# Design review: a nanobody against KhpA

The target is the RNA-binding protein KhpA from Acidobacteriota.

Target sequence: MKEAVELILKKLVREADAVDVREIERDRSTTVIEVRVAQTDVGKVIGRQGRTVKALRSLLHAAGQKHNRRYVLDIVEE

Starting nanobody, numbered sequentially along the chain: EVQVVESGGGLVQPGGSLRLSCAASGFSSSSTIILIAWYRQAPGNQHERVAIIYSDGYTVYRDSVKGRFTISRDNAKNTGYLQMNSLKSEDTAVYYCATLFEDEDEPGKVDKYWGQGTQVTVSS

Here is the predicted structure of the unmutated complex.
Amino acid sequence: MKEAVELILKKLVREADAVDVREIERDRSTTVIEVRVAQTDVGKVIGRQGRTVKALRSLLHAAGQKHNRRYVLDIVEE
Amino acid sequence: EVQVVESGGGLVQPGGSLRLSCAASGFSSSSTIILIAWYRQAPGNQHERVAIIYSDGYTVYRDSVKGRFTISRDNAKNTGYLQMNSLKSEDTAVYYCATLFEDEDEPGKVDKYWGQGTQVTVSS
């Protein structure tokens, strides 16, 4: 999943080289997708009224049903 | 000027509850809060993120607080909340609210503001 999320994010953001996506297994059924982007790109990842991040969560939900996993999208703010 | 103010901290016994508030004001009408996060810092430790809520209402929690803490936001009041239940001594820290703003008139201009912190002490 991280490769698909990374590809999508690199098309959305201004600073594609700052995109870092990691998969972290939290437990047997839950995988966290950690996303880091440049601070100035966080708004692009979230989108107006959260529309973009909601679409990403829907994609991850559909993939989770196929893979029998729960994907959690975490946009890491530092 | 933008201000972020935390409130609701205090002294409680183990097993007790507190509700923290994070009120943001002073930002321009063209700015929106795109996320609210709660961090905490105990003496001698680094900041650690406790919970985050995004503008679409999605939440992520630190494993050690999952099931005990609930983050929420009221967009009309530009206020975030952290309901802390079943408090333990390890939850003792200064709690900070961070808010990330984006100006609709200058897309890509994203600013982060921190409050001054509110002390939470869990002790018998």

All structures and outcomes here are computed predictions, with no experiment behind them.

## 1. V60I/E102Q

The binder's Val60, in CDR2, rests against target Asp74, while its Glu102, in CDR3, only grazes target Gly43. With both edited, predicted binding is greatly improved, and the pair is carried forward.

Ile60 reaches target Val72 as well as Asp74. Gln102 hydrogen-bonds to the target backbone at Gly47 and Gln49, and binder Glu104 gains a backbone hydrogen bond to target Arg48. Fuller strand packing and a better grip on the loop may both contribute, but neither edit is tested alone.

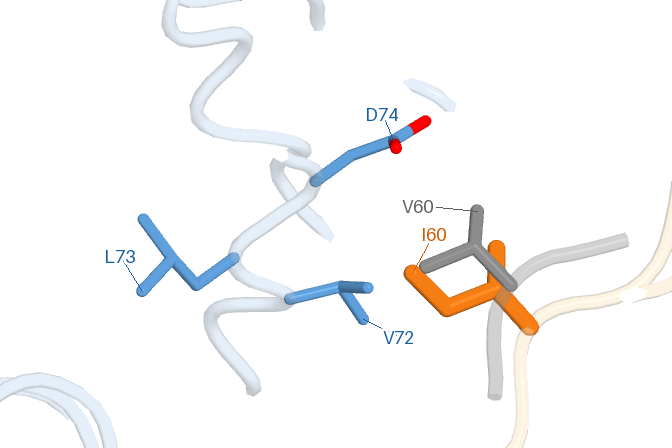
V60I near target Val72, Leu73 and Asp74, with the old side chain gray, the new one orange and target residues blue. Only one of the repeated predictions is pictured each time, with dashes for its possible hydrogen bonds; the text goes by what most predictions agree on, which may be fewer bonds.

## 2. D56Y

In the best design so far, Asp56 of CDR2 makes only glancing contact with target Lys54. Tyrosine here scores far below aspartate.

The ring lies against target Val53 and Lys54 and hydrogen-bonds to Arg57. These added contacts do not explain the drop; the cost may be the loss of negative charge beside a basic helix.

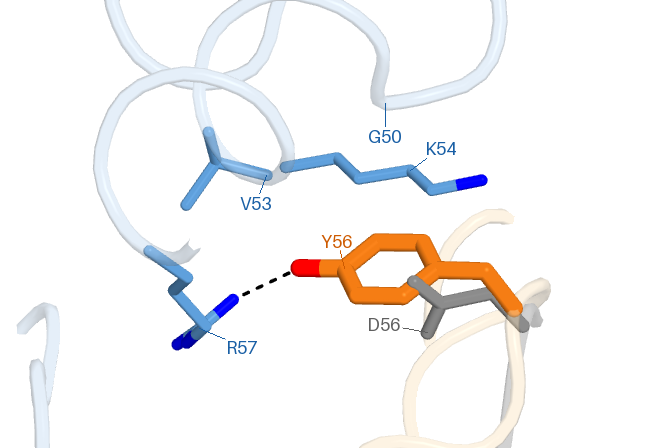
D56Y beside target Gly50, Val53, Lys54 and Arg57.

## 3. V110Y

Val110 in CDR3 makes a hydrophobic contact with target Val42. The edit is predicted to be severely damaging.

Tyr110 instead meets target Gly43 and bonds to its backbone. Binder Tyr54 and Ser55 gain contacts with target Ile46 and Gly50, respectively, while binder Leu100 loses target Glu77. The large ring probably shifts the binder away from a fit that valine allows.

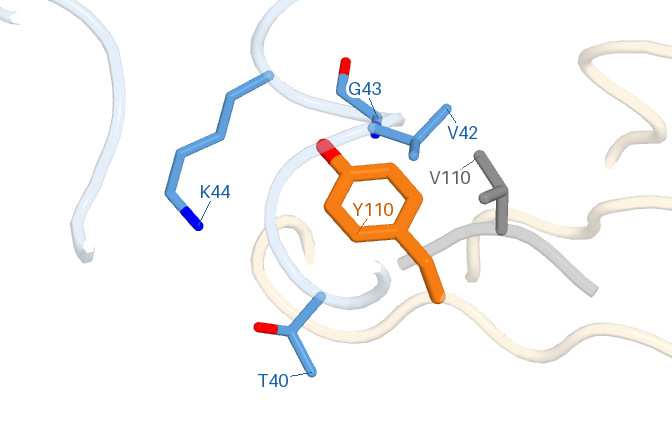
V110Y with target Thr40, Val42, Gly43 and Lys44.

## 4. Y58D

Tyr58 in CDR2 lies against target Arg57 and hydrogen-bonds to the backbone of target Leu73. With aspartate, predicted binding is reduced.

Asp58 forms a salt bridge with Arg57, and binder Tyr39 gains a hydrogen bond to target Glu77, but the Leu73 bond is gone. A charge pair apparently cannot replace tyrosine's reach to the strand.

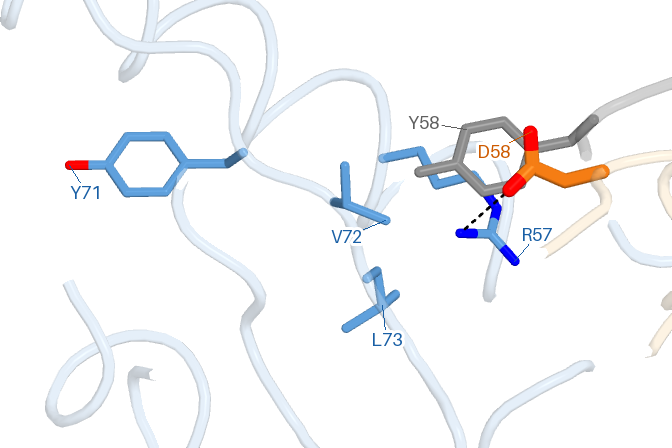
Y58D near target Arg57, Val72 and Leu73.

## 5. D56G/P107V

Binder Asp56 brushes target Lys54, and Pro107 in CDR3 sits against target Arg48. This variant scores below the best design so far.

Gly56 only skims target Gln49 and Gly50, and Val107 trades Arg48 for a faint contact with target Arg14, although binder Tyr58 gains packing against target Leu73. Lost charge, lost proline packing or looser loops could each be responsible.

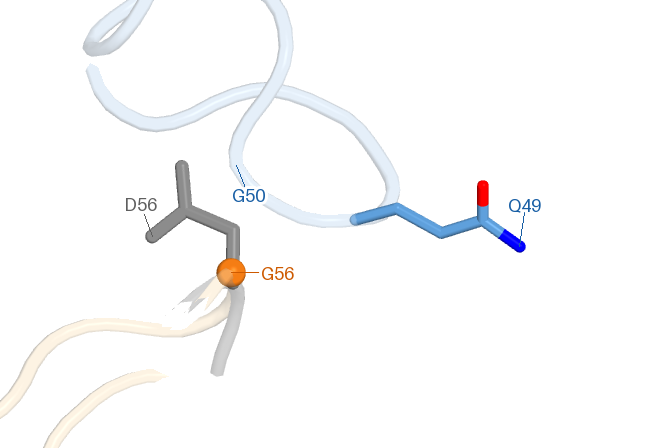
D56G near target Gln49 and Gly50, with the old binder overlaid on the new pose.

## 6. Y58W/G108L

Binder Tyr58 spans target Arg57 and Leu73, while Gly108 in CDR3 lightly touches target Thr40, Gly43 and Lys44. Together the edits are predicted to impair binding.

Trp58 keeps Arg57 but loses the Leu73 bond, Leu108 contacts target Arg14, and binder Ile60 leaves target Val72. The missing backbone bond echoes Y58D, though the leucine may share the blame.

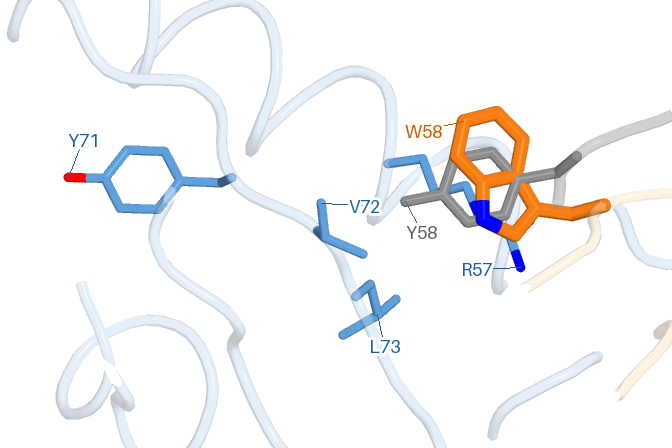
Y58W alongside target Arg57, Val72 and Leu73.

## 7. I60K

Binder Ile60 covers Val72 and Asp74 on the target strand. Lysine is predicted to impair binding heavily.

The model cannot place this variant reliably, so its contacts offer no explanation. Plausibly, a flexible charged chain is a poor substitute for compact hydrophobic packing, even beside an aspartate.

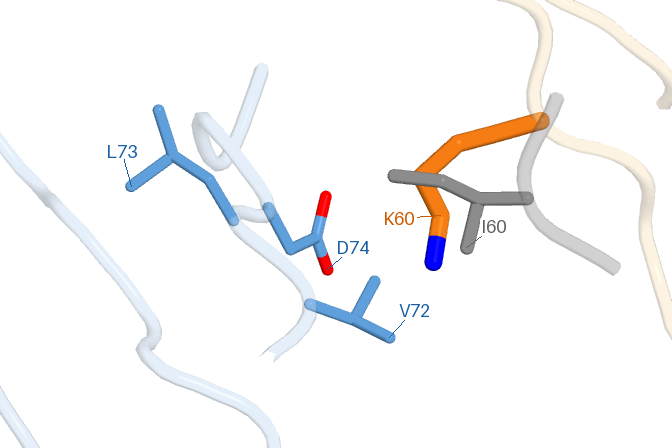
I60K with target Val72, Leu73 and Asp74.

## 8. L100I/G108M

In CDR3, Leu100 leans on target Glu77, and Gly108 skims the target helix around Lys44. The pair is predicted to be tolerated, scoring about level with the best design so far, and is not kept.

Ile100 nearly loses Glu77, while Met108 settles against target Lys44 and Gly47, and binder Gln102 against target Arg48. Gains and losses may cancel, or all may be minor.

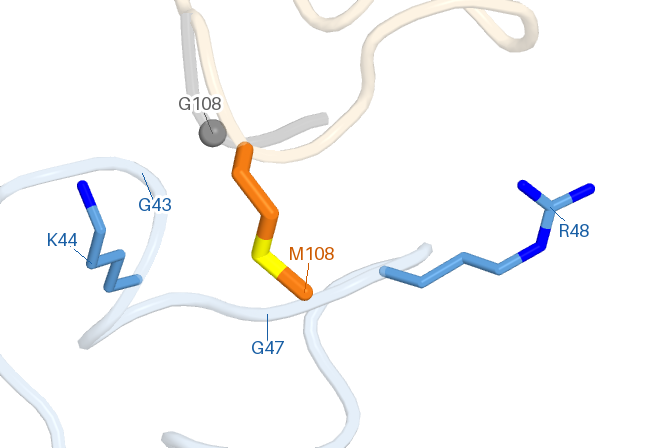
G108M among target Gly43, Lys44, Gly47 and Arg48.

## 9. I60H

Histidine replaces the binder isoleucine that lies across target Val72 and Asp74. Predicted binding is sharply reduced.

His60 retains only Asp74, and binder Glu104 loses its backbone bond to target Arg48. Taken with I60K, this suggests that the position needs an aliphatic side chain able to reach Val72.

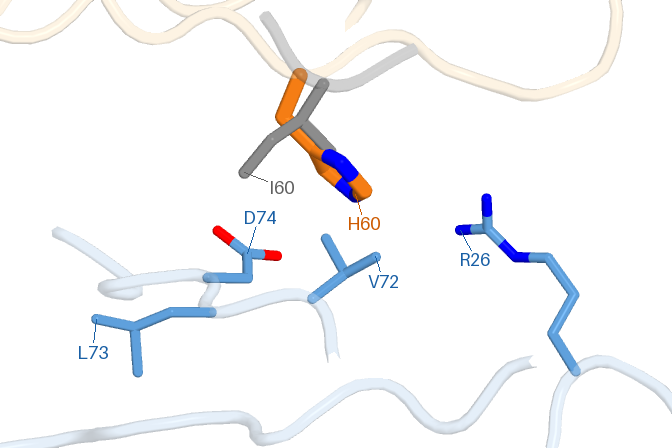
I60H near target Arg26, Val72, Leu73 and Asp74.

## 10. D56Q

Binder Asp56, in marginal contact with target Lys54, becomes a longer, neutral amide. The variant scores below the best design so far.

Gln56 lies along Lys54 and hydrogen-bonds to it, while binder Leu100 loses target Glu77. Every replacement of Asp56 so far removes its charge and fares worse, consistent with a longer-range attraction to target Lys54 and Arg57.

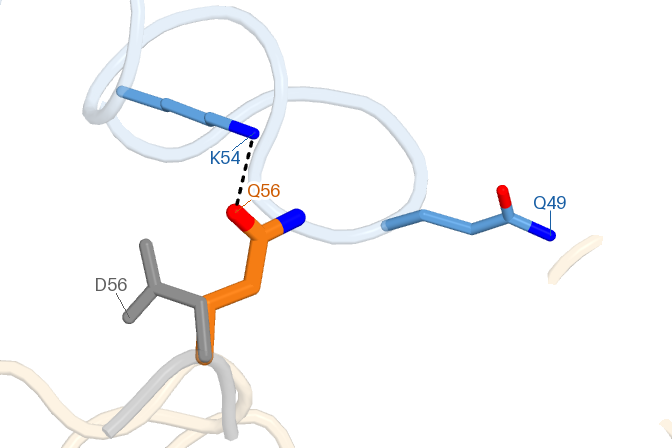
D56Q beside target Gln49 and Lys54.

## 11. Y54F

Tyr54 in CDR2 rests against target Arg57, and this edit removes only its hydroxyl. The change is predicted to be highly damaging.

Phe54 contacts target Ile46 and Ile75 instead. Binder Tyr39 gains a bond to target Glu77, but binder Ile60 and Leu100 lose target Val72 and Glu77, respectively. The hydroxyl may hold the ring in a position that suits the rest of the interface.

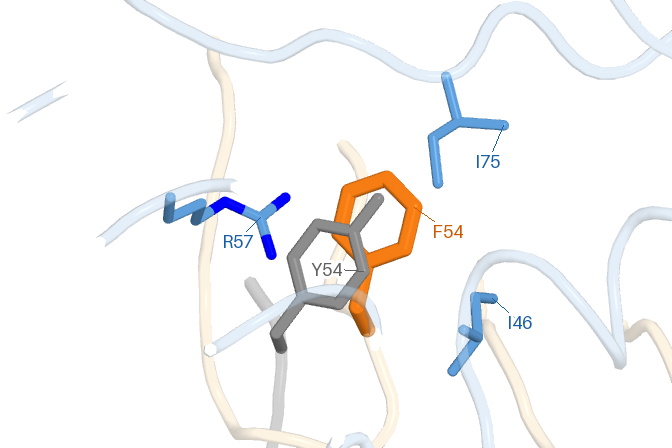
Y54F with target Ile46, Arg57 and Ile75.

## 12. Y58H/L100K

Binder Tyr58 engages target Arg57 and the Leu73 backbone, and binder Leu100 touches target Glu77. The combination scores far below the best design so far.

His58 contacts and hydrogen-bonds to Arg57. Lys100 forms a salt bridge with Glu77, bonds to target Gln39 and touches target Val42. Losing the Leu73 bond and binder Ile60's contact with target Val72 may outweigh these gains, but the edits cannot be separated.

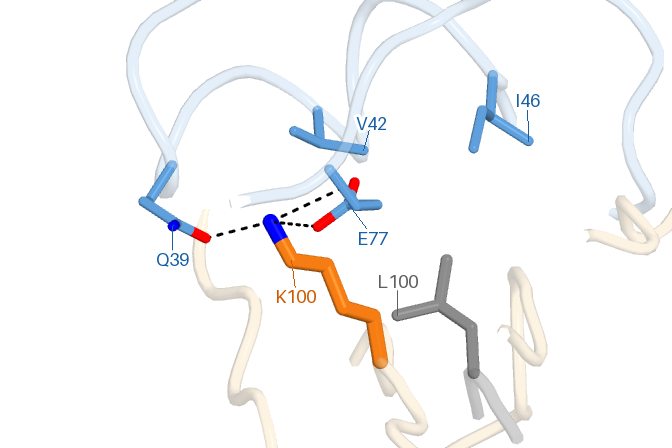
L100K among target Gln39, Val42, Ile46 and Glu77.

## 13. Y54E

An acid replaces binder Tyr54, whose ring lies against target Arg57. Predicted binding is greatly reduced.

Glu54 does form a salt bridge with Arg57. As at position 58, charge pairing seems a poor exchange for tyrosine, and with Y54F this suggests that ring and hydroxyl both matter.

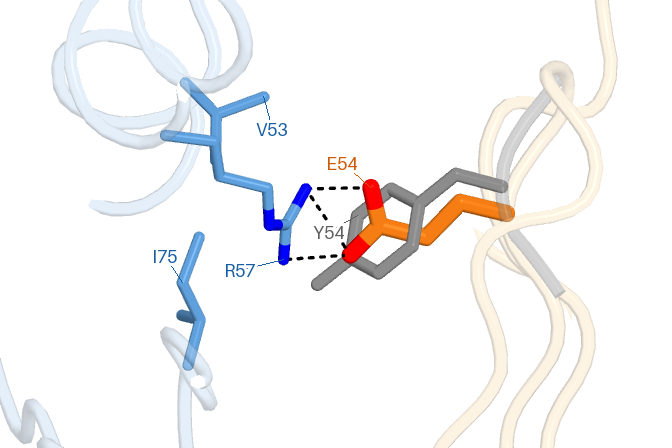
Y54E near target Val53, Arg57 and Ile75.

## 14. G108D

Binder Gly108 has no side chain and only brushes target Thr40, Gly43 and Lys44. Aspartate is predicted to be advantageous, and it joins V60I/E102Q in the best design so far.

Asp108 lies against Lys44 and forms a salt bridge with it. The likely benefit is that this charge pair comes without sacrificing an existing side chain.

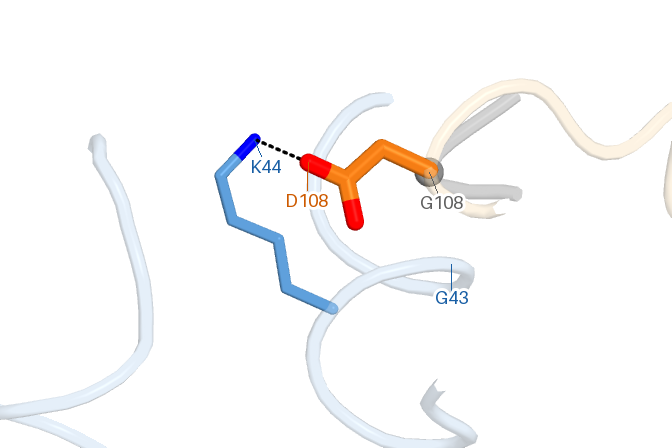
G108D beside target Gly43 and Lys44.

## 15. Y54L/Y58K

Both binder tyrosines contact target Arg57, and Tyr58 also bonds to target Leu73. Replacing them is predicted to impair binding.

Leu54 makes only faint contacts, and Lys58 keeps Arg57, a like charge, without the Leu73 bond. Other contacts shift: binder Arg49 gains a bond to the target Ile75 backbone, for example, while binder Ile60 loses target Val72. The rearrangement apparently fails to compensate for the missing tyrosines.

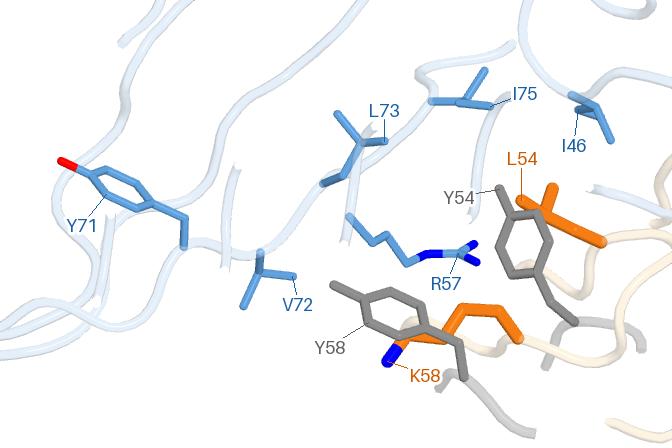
Y54L/Y58K with target Ile46, Arg57, Val72, Leu73 and Ile75.

## 16. Y54I/E104H

Binder Tyr54 sits against target Arg57, and Glu104 in CDR3 makes a backbone hydrogen bond to target Arg48. The variant scores below the best design so far.

Ile54 turns to target Ile46, His104 has no lasting hold on the target, and binder Ile60 again loses target Val72. New polar contacts elsewhere, including binder Asp108 with target Arg14, seem insufficient. Either edit could account for the decline.

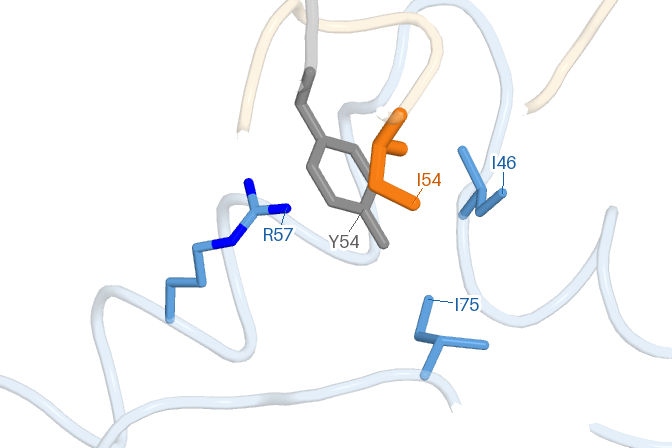
Y54I near target Ile46, Arg57 and Ile75.

## 17. Y54E

Glutamate again replaces binder Tyr54 at its contact with target Arg57, now in a design carrying G108D. The edit is predicted to be strongly damaging.

The salt bridge to Arg57 forms as before, so the preference for tyrosine appears to hold with or without the CDR3 aspartate.

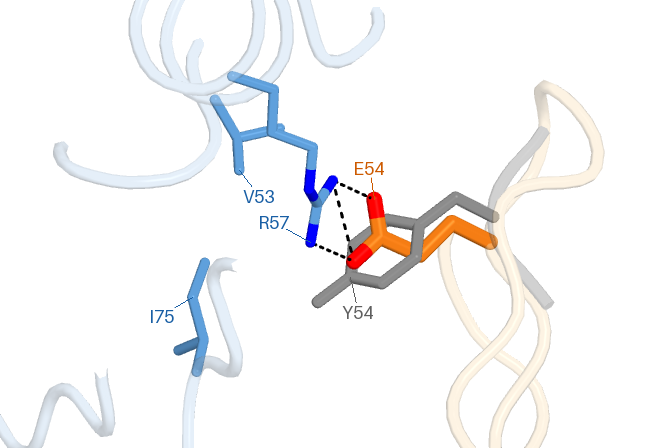
Y54E alongside target Val53, Arg57 and Ile75.

## 18. L35Y

Leu35 in CDR1 touches target Glu77 in the starting design but has no consistent partner in the best design so far. Tyrosine is predicted to improve binding greatly, and the edit is kept.

Tyr35 lies against Glu77 and hydrogen-bonds to it. Its greater reach and polar tip probably suit this acidic loop residue better than leucine does.

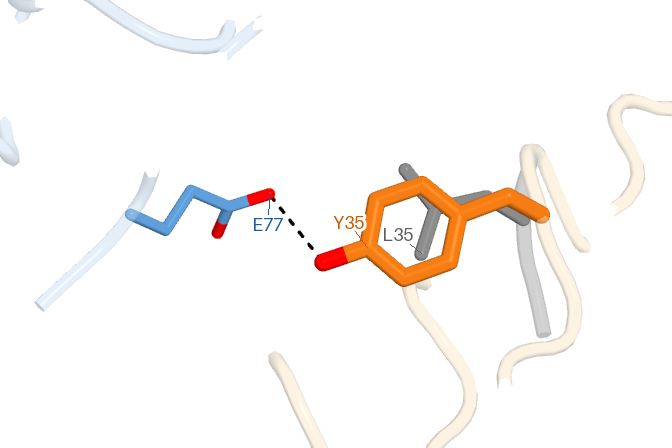
L35Y beside target Glu77.

## What KhpA wants from a binder

The best design overall carries L35Y/V60I/E102Q/G108D. It scores far above the start, and its interface is predicted with confidence.

Final sequence: EVQVVESGGGLVQPGGSLRLSCAASGFSSSSTIIYIAWYRQAPGNQHERVAIIYSDGYTIYRDSVKGRFTISRDNAKNTGYLQMNSLKSEDTAVYYCATLFQDEDEPDKVDKYWGQGTQVTVSS

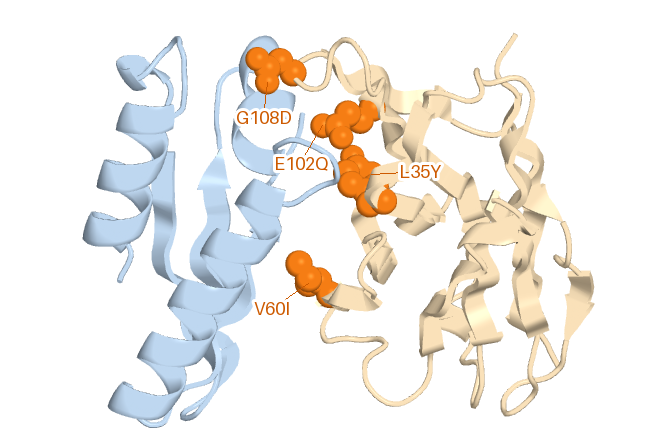
The final complex, with the target pale blue, the binder pale orange and side chains that differ from the start as orange spheres.

In CDR2, the predictions favor tyrosines at 54 and 58 against target Arg57, with Tyr58 reaching the target Leu73 backbone. They also favor isoleucine at 60 over target Val72 and Asp74, and aspartate at 56 near the basic helix. Framework Arg49 and Asp63 form modelled salt bridges with target Asp74 and Arg26, though no edit tests them.

In CDR1, the preferred residue at 35 is a tyrosine that bonds to target Glu77. In CDR3, the predictions favor aspartate at 108 for target Lys44 and a compact valine at 110 for target Val42. Binder Gln102, Glu104 and Pro107 hold the target loop from Gly47 to Gln49, although their individual contributions are unresolved.

The predictions argue against lysine or histidine at binder position 60, a bulky ring at 56 or 110, and replacing either Tyr54 or Tyr58, even to gain a salt bridge. They favor adding complementary polar contacts from underused positions such as 35 and 108 while preserving the existing packing and backbone hydrogen bonds.